Scientist: What kind of surface does this binder have to cover?

Colleague: A patch of helices, loops and a little strand, mixing hydrophobic side chains with charged ones. It belongs to a phosphoribosyltransferase domain-containing protein from Spirochaetota, and our sequence may be just one domain of it.

Scientist: Here is the target: MRCRSVEYCFDSAFPLFRYAGDVRTAVLAYKSGGRRSLAHFFAEVIAQMLQERFPGRIVVTVPPRPGKLRRKGWDQMEDIARLLERHHGIVVRRILTRADGLQQKALDLQGRAANMRGKIGIAKIFMRQPCAVPSDPVLLDDVLTTGATLSECARALKAAGSVRVDAVAIAAD

And here is the starting minibinder, 69 residues long: MTIEEFIERLIDEMEELAARSPEPRAARIRKSIAQLYEQREILRSEDPDEEINERIHVILLRVRLEIDR

Co-folded model of the target and the binder:
């Protein structure tokens, strides 16, 4: 299901499921409990989608949102990413970061919320490695709501040289 | 792994679970197994469209949740 707006920086977004009924129950159980069998199930379905629609493409993870406490550093999408790497031979890059330190100076100088627009960027250790940024990455996220986060990820990737950015999410609202 | 392989793996797991479960849980599990066999026959009889594939995956997800109990 495509987003209704064409203002996004990503070229397409493909949710596996509609966020309703049994799917909503499963996503909530996974988020709250980190259940291994659900991680394996989601990884299998994601891998199938990637192999069918995006063969050979490199996956780029969406960085976790700031400001929410995570249990002992647990990130449910990182579990899925590791399963994709270990069991399905999918290449995953963790090159995006939230801009906690990316715009400290700009915020102080201008004090404007609008300057937070570039909050997602390429992690600095990868800025000197041009081959670290894929030309046609596939973003991976859990729930597609507005698409704003995916669009910011795609903008950062395209600014760094990506030509095409597609996205896969577990579910869409 | 293919959707058919998902179904076959889950059937095996659910059969083991039913064998260890008391009634009425075992009856509910057998009903889920019957659903899995029906979906497998759909996949074997024709190439399903995107809507059929999503329905099958939702059924597989629901069965996976029951295994965790």

Colleague: All the structures and outcomes we discuss are computed, and none has been tested experimentally. Each design mutates the best binder so far, the working design, and is compared with it. The starting binder has no reliable placement on the target, so we cannot say what its residues touch.

Scientist: Take Glu54→Arg/Leu61→Tyr, in the binder's third helix. Does it retain, exceed or fall short of the starting design's binding?

Colleague: It is predicted to fall short. The pair reverses a charge and introduces an aromatic ring, but the placement remains uncertain, so no contact explains the result.

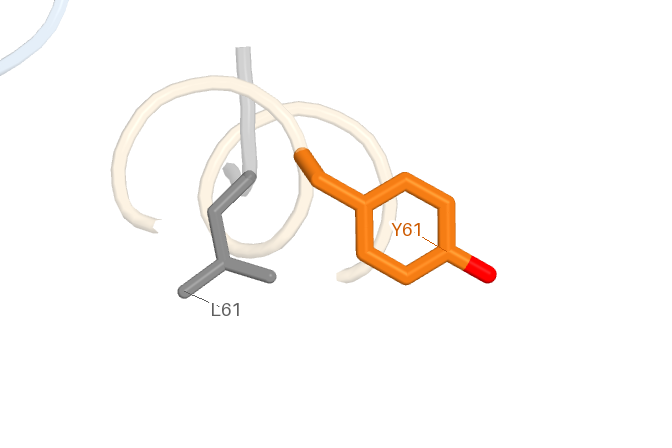
Leu61→Tyr with the old binder laid onto the new pose, old side chain gray and new orange; target residues, blue in these close-ups, are too distant to be drawn. The close-ups each come from a single predicted structure, whose polar contacts are dashed; the text follows the consensus of the predictions, so the two can differ.

Scientist: Tell me plainly whether Glu54→His/Leu60→Gln, in the same helix, helps or harms.

Colleague: It harms predicted binding. It removes a negative charge and makes a hydrophobic position polar, and still yields no dependable pose.

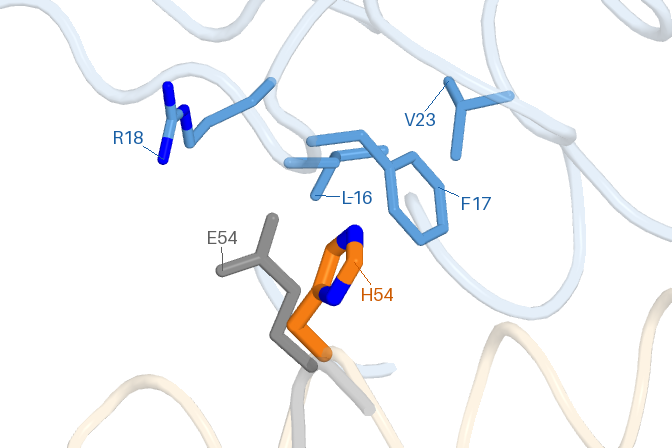
Glu54→His with target Leu16, Phe17, Arg18 and Val23.

Scientist: Can I order Leu65→Asn/Asp68→Trp, near that helix's end, without worrying about losing binding?

Colleague: No, binding is expected to drop. With the binder still unplaced, I cannot separate the loss of leucine from the arrival of a bulky tryptophan.

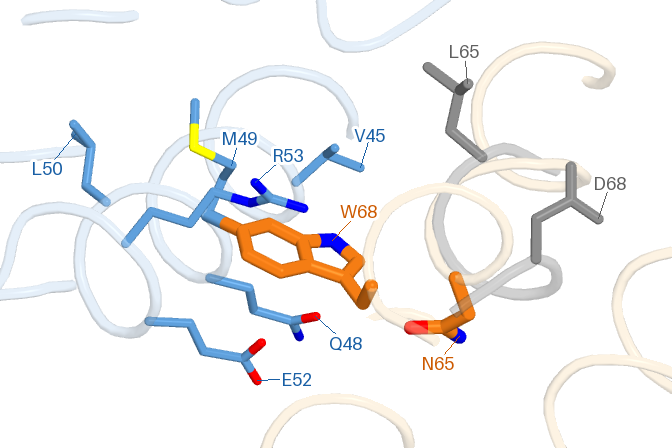
Leu65→Asn/Asp68→Trp, with the old binder laid onto the new pose, beside target Val45, Gln48, Met49, Leu50, Glu52 and Arg53.

Scientist: Verdict on Val58→Leu/Leu61→Lys, about a helical turn apart?

Colleague: Detrimental, as modelled. Lysine puts a charge where a greasy side chain was, which could be costly, but there is no trustworthy pose to check that against.

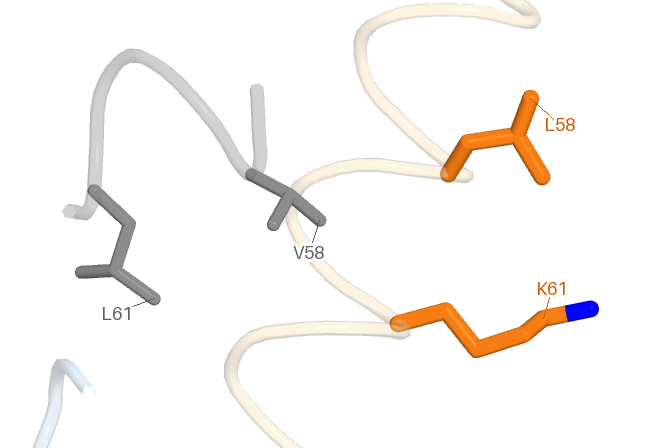
Val58→Leu/Leu61→Lys, with the old binder laid onto the new pose and no target residue near enough to draw.

Scientist: What is the net effect of Leu65→Ile/Asp68→Asn?

Colleague: A net loss in predicted binding. Both swaps roughly preserve size, though one moves a branch point and the other removes a charge. The binder's position stays unresolved.

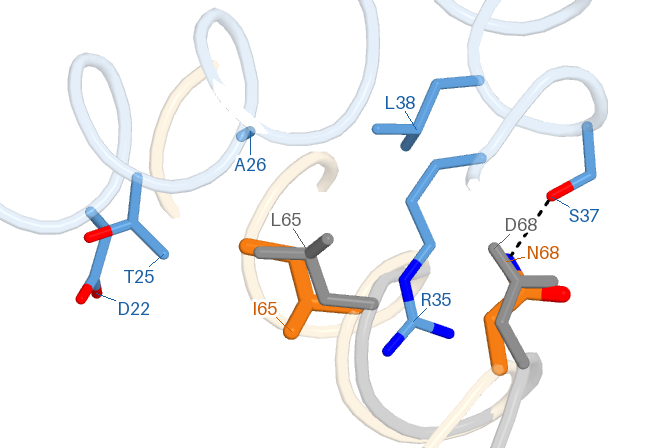
Leu65→Ile/Asp68→Asn with target Asp22, Thr25, Ala26, Arg35, Ser37 and Leu38.

Scientist: How does Leu65→His alone compare with the working design?

Colleague: It falls short in the prediction, again without a settled pose. This mutation stands alone, so leucine appears preferable to the more polar histidine here.

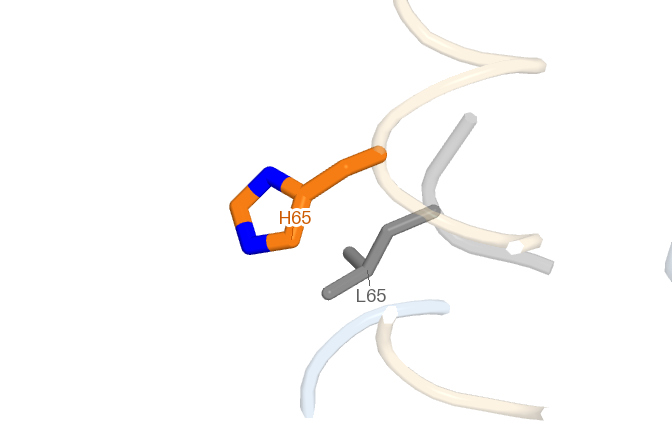
Leu65→His, with the old binder laid onto the new pose and no target residue within drawing range.

Scientist: Does Val58→Leu/Arg62→Phe, also in the third helix, help or harm?

Colleague: It harms computed binding. The helix becomes more hydrophobic, yet that gives it no definite place on the target. We keep the starting sequence.

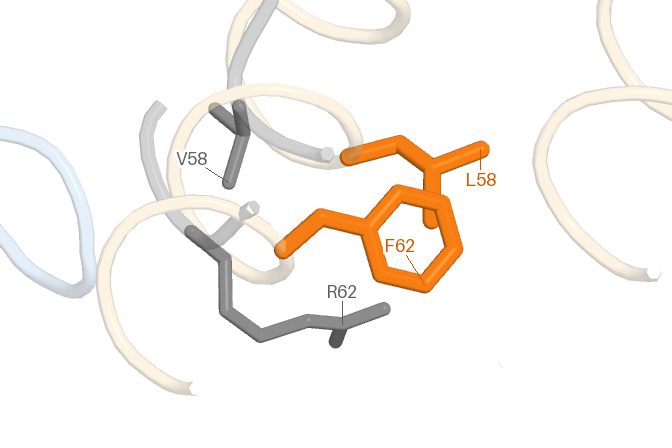
Val58→Leu/Arg62→Phe, with the old binder laid onto the new pose and no target residue close enough to show.

Scientist: Could I order His57→Arg, partway along that helix, without losing binding?

Colleague: Yes, predicted binding improves greatly, and the binder now has a credible pose. Arg57 hydrogen-bonds to the backbone of target Leu16 and lies against Leu16 and Phe17. Arginine reaches farther than histidine and offers a hydrogen-bond donor at the end of a greasy stalk, which probably lets it anchor on this loop. This becomes the working design.

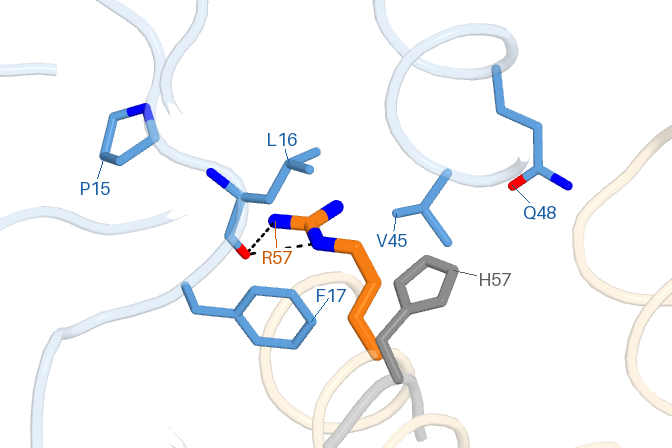
His57→Arg with target Pro15, Leu16, Phe17, Val45 and Gln48.

Scientist: In that pose, binder Glu50 only grazes target Pro15 and Met49, while Arg62 forms a salt bridge with target Asp22. Verdict on Glu50→Tyr/Arg62→His?

Colleague: Strongly detrimental in the prediction. Tyr50 rests on Pro15 and hydrogen-bonds to its backbone, and His62 contacts Asp22 through a hydrogen bond. But the salt bridge is gone, the binder shifts, and its Asp68 loses a hydrogen bond to target Ser37. The new contacts may not repay those losses, though neither mutation can be blamed alone.

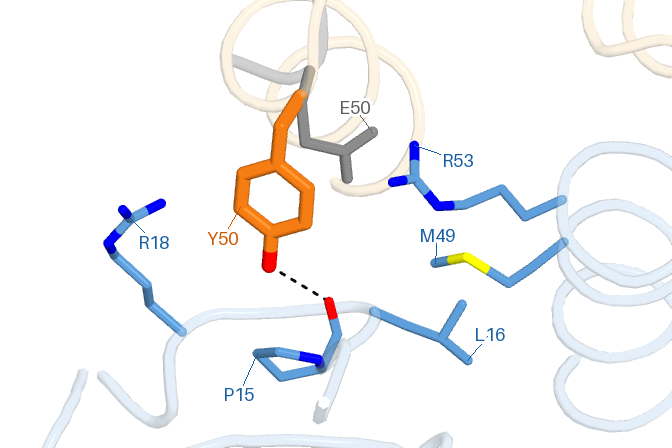
Glu50→Tyr with target Pro15, Leu16, Arg18, Met49 and Arg53.

Scientist: Binder Leu61 nestles among target Phe17, Val23, Ala26 and Phe41. What is the net effect of Leu61→Phe?

Colleague: A net loss in modelled binding. The ring keeps those neighbours and adds target Phe42, while binder Glu54 gains a hydrogen bond to the backbone of target Tyr19. The added contacts don't explain a loss. Perhaps this hydrophobic hollow fits leucine better than a larger, rigid ring.

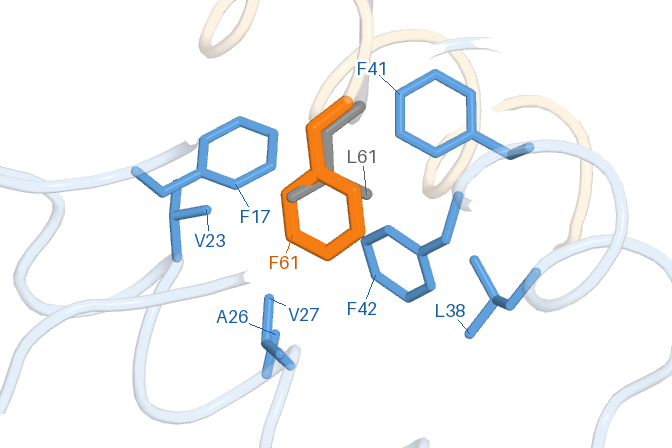
Leu61→Phe with target Phe17, Val23, Ala26, Val27, Leu38, Phe41 and Phe42.

Scientist: Binder Arg64 leans on target Ser37 and Phe41, and Ile67 has no lasting target contact. Does Arg64→Ala/Ile67→Leu retain, exceed or fall short of the working design's binding?

Colleague: It is predicted to exceed it. Ala64 still touches Phe41, Leu67 stays clear of the target, and binder Asp68 gains a salt bridge with target Arg35. Removing a long positive side chain may free Asp68 for that pairing, and both new residues favor helices. The credit belongs to the pair, and both carry forward.

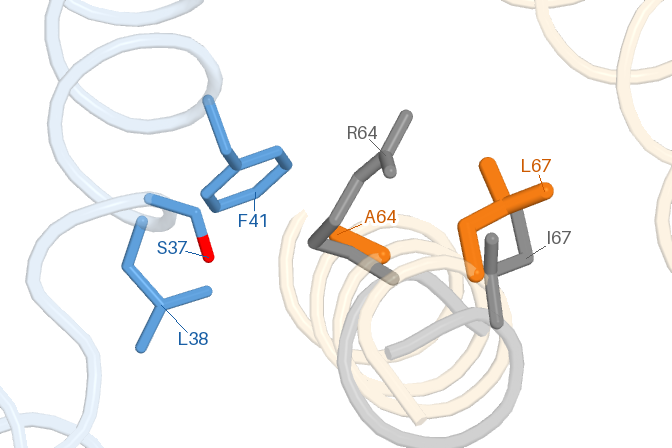
Arg64→Ala/Ile67→Leu with target Ser37, Leu38 and Phe41.

Scientist: Ile3, in the binder's first helix, touches target Gln48, and Asp47, in a binder loop, has no consistent contact. Plainly, does Ile3→Leu/Asp47→Pro help or harm?

Colleague: It helps predicted binding, and both mutations join the working design. Leu3 still touches Gln48, and Pro47 remains off the interface. Binder Phe6 even loses contact with target Phe41, as does binder Leu65 with target Ala26, so contacts don't account for the gain. Leucine may steady the helix, or proline may stiffen the loop.

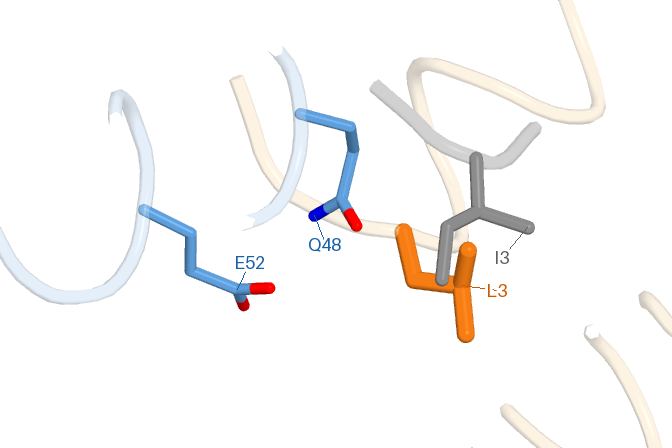
Ile3→Leu with target Gln48 and Glu52.

Scientist: Binder Leu60 sits against target Phe41, and Leu65 against target Leu38. Can I safely order Leu60→Met/Leu65→Phe?

Colleague: No, binding is expected to drop sharply. Met60 keeps Phe41, and Phe65 spreads across target Thr25, Ala26, Ala29, Arg35 and Leu38. Binder Val58 and Leu61 pick up target Val23 and Phe42, respectively. However, binder Arg69 comes close to the like-charged Arg35, and binder Met1, Leu3 and Phe6 all lose their hold on target Gln48. Extra packing at one end may come at the other's expense.

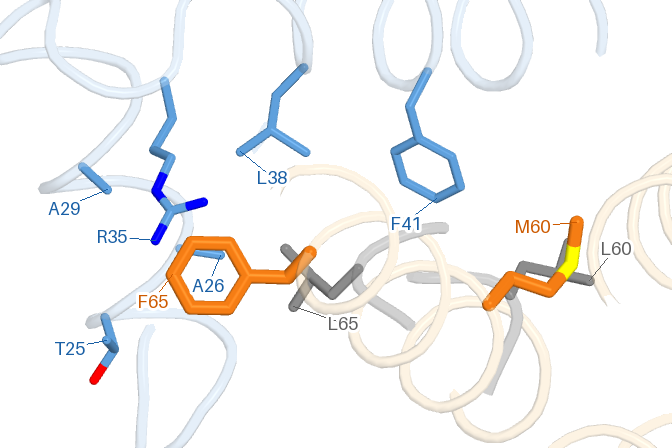
Leu60→Met/Leu65→Phe with target Thr25, Ala26, Ala29, Arg35, Leu38 and Phe41.

Scientist: Verdict on Leu60→Met by itself, at that Phe41 contact?

Colleague: Very detrimental, by the prediction, so this mutation needs no partner to do damage. Met60 still meets Phe41, but binder Met1 loses its backbone hydrogen bond to target Gln48. The longer, more flexible methionine may seat the binder less well, though so small a contact change hardly explains so large a loss.

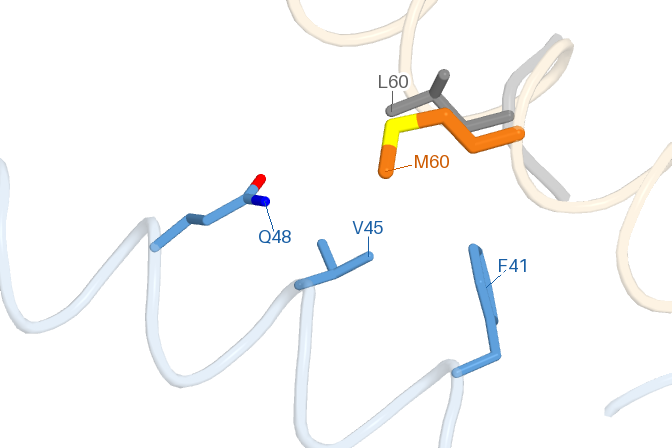
Leu60→Met with target Phe41, Val45 and Gln48.

Scientist: Asp49, in a binder loop, has no stable target contact, and Leu65 touches target Leu38. What is the net effect of Asp49→Ser/Leu65→Phe?

Colleague: A large net loss in computed binding. Ser49 makes no lasting contact either. Phe65 covers the same five target residues as before and adds a backbone hydrogen bond with Arg35, while binder Leu61 again reaches target Phe42. The ring may alter how the helix sits, but serine could also unsettle the loop.

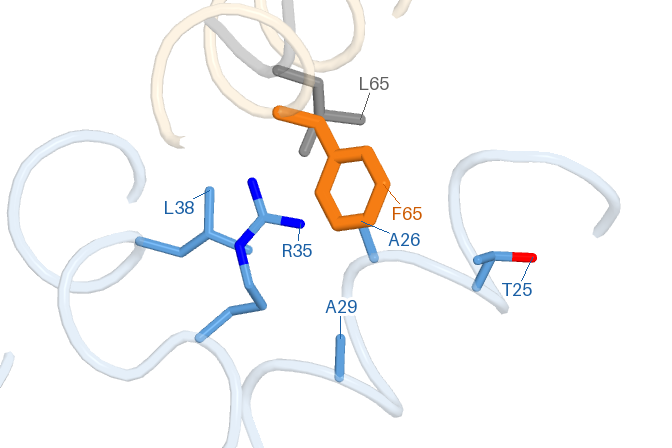
Leu65→Phe with target Thr25, Ala26, Ala29, Arg35 and Leu38.

Scientist: Phe6, in the binder's first helix, lies against target Glu44 and Gln48. With Leu65 still on target Leu38, how does Phe6→Val/Leu65→Phe compare with the working design?

Colleague: It falls far short in predicted binding. Val6 keeps both neighbours, and Phe65 and Leu61 repeat the contacts just described. Binder Met1 moves its backbone hydrogen bond from target Gln48 to Gln51, and binder Glu54 loses a salt bridge with target Arg18. Those changes suggest a disturbed fit, which either mutation could cause.

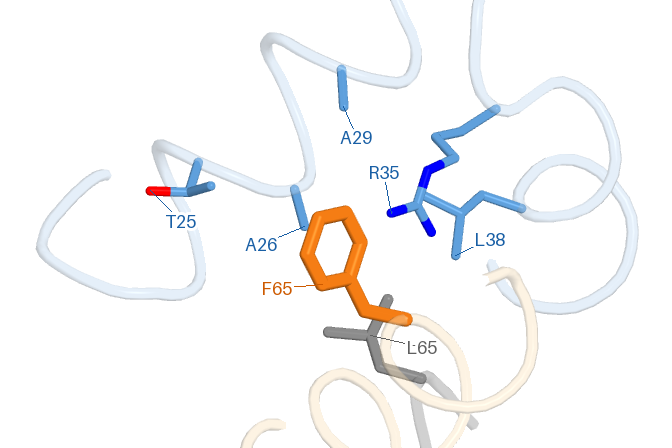
Leu65→Phe beside target Thr25, Ala26, Ala29, Arg35 and Leu38.

Scientist: Binder Ile7, also in the first helix, has no regular target contact. Does Ile7→Val/Leu65→Phe, again replacing the leucine that touches Leu38, help or harm?

Colleague: It harms predicted binding badly. Val7 stays off the target. Phe65 touches target Thr25, Ala26 and Ala29 but not Leu38, and binder Leu61 again gains target Phe42. All four designs containing Phe65 fare far worse, which suggests the ring is too bulky here, although it never appears alone.

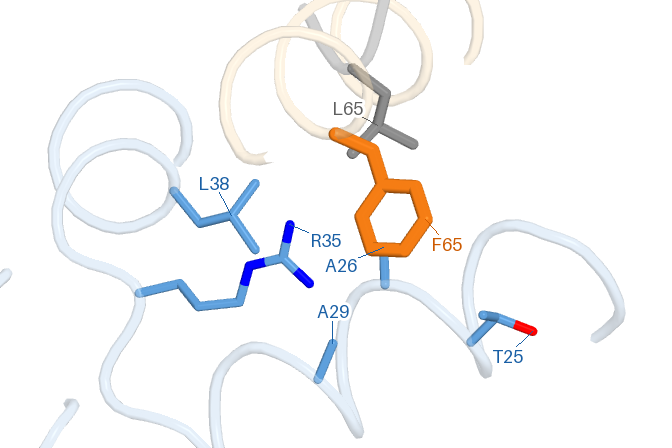
Leu65→Phe with nearby target Thr25, Ala26, Ala29, Arg35 and Leu38.

Scientist: Which design is best overall?

Colleague: The one carrying Ile3→Leu/Asp47→Pro/His57→Arg/Arg64→Ala/Ile67→Leu. It is predicted to bind far better than the start, with a well-defined interface.

Its sequence is: MTLEEFIERLIDEMEELAARSPEPRAARIRKSIAQLYEQREILRSEPPDEEINERIRVILLRVALELDR

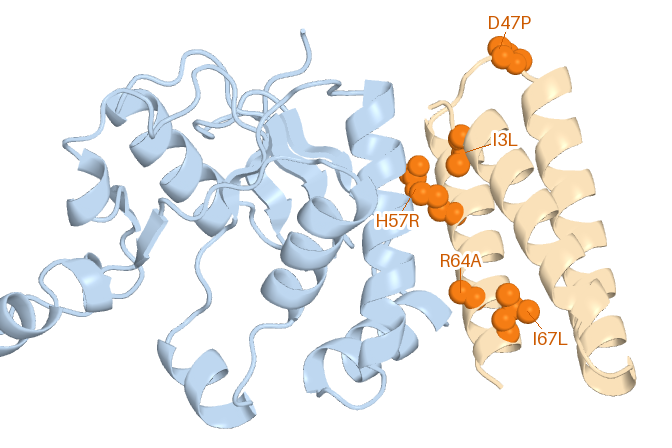
The whole final complex, with the target pale blue, the binder pale orange and side chains that differ from the start as orange spheres.

Scientist: So what does this target want from a binder?

Colleague: The predictions favor a helix laid along its hydrophobic patch and held by polar contacts. The clearest preference is arginine at binder position 57, bonding to the backbone of target Leu16 and lying against Leu16, Phe17 and Val45. Medium-sized aliphatic side chains fill the middle: binder Val58 on target Phe17, Leu60 on Phe41, Leu61 among Phe17, Val23, Ala26 and Phe41, and Leu65 on Leu38. A small alanine suffices at 64.

Around the edge, they favor complementary charges: binder Glu54 with target Arg18, Arg62 with Asp22, Arg9 with Glu44, and Asp68 with Arg35, plus a hydrogen bond from Asp68 to Ser37. At the binder's other end, Met1, Leu3 and Phe6 hold target Gln48.

They argue against methionine at 60, phenylalanine at 61 and probably at 65, and, less directly, against giving up the salt bridges. On this surface, a larger side chain that touches more of the target often comes with weaker predicted binding.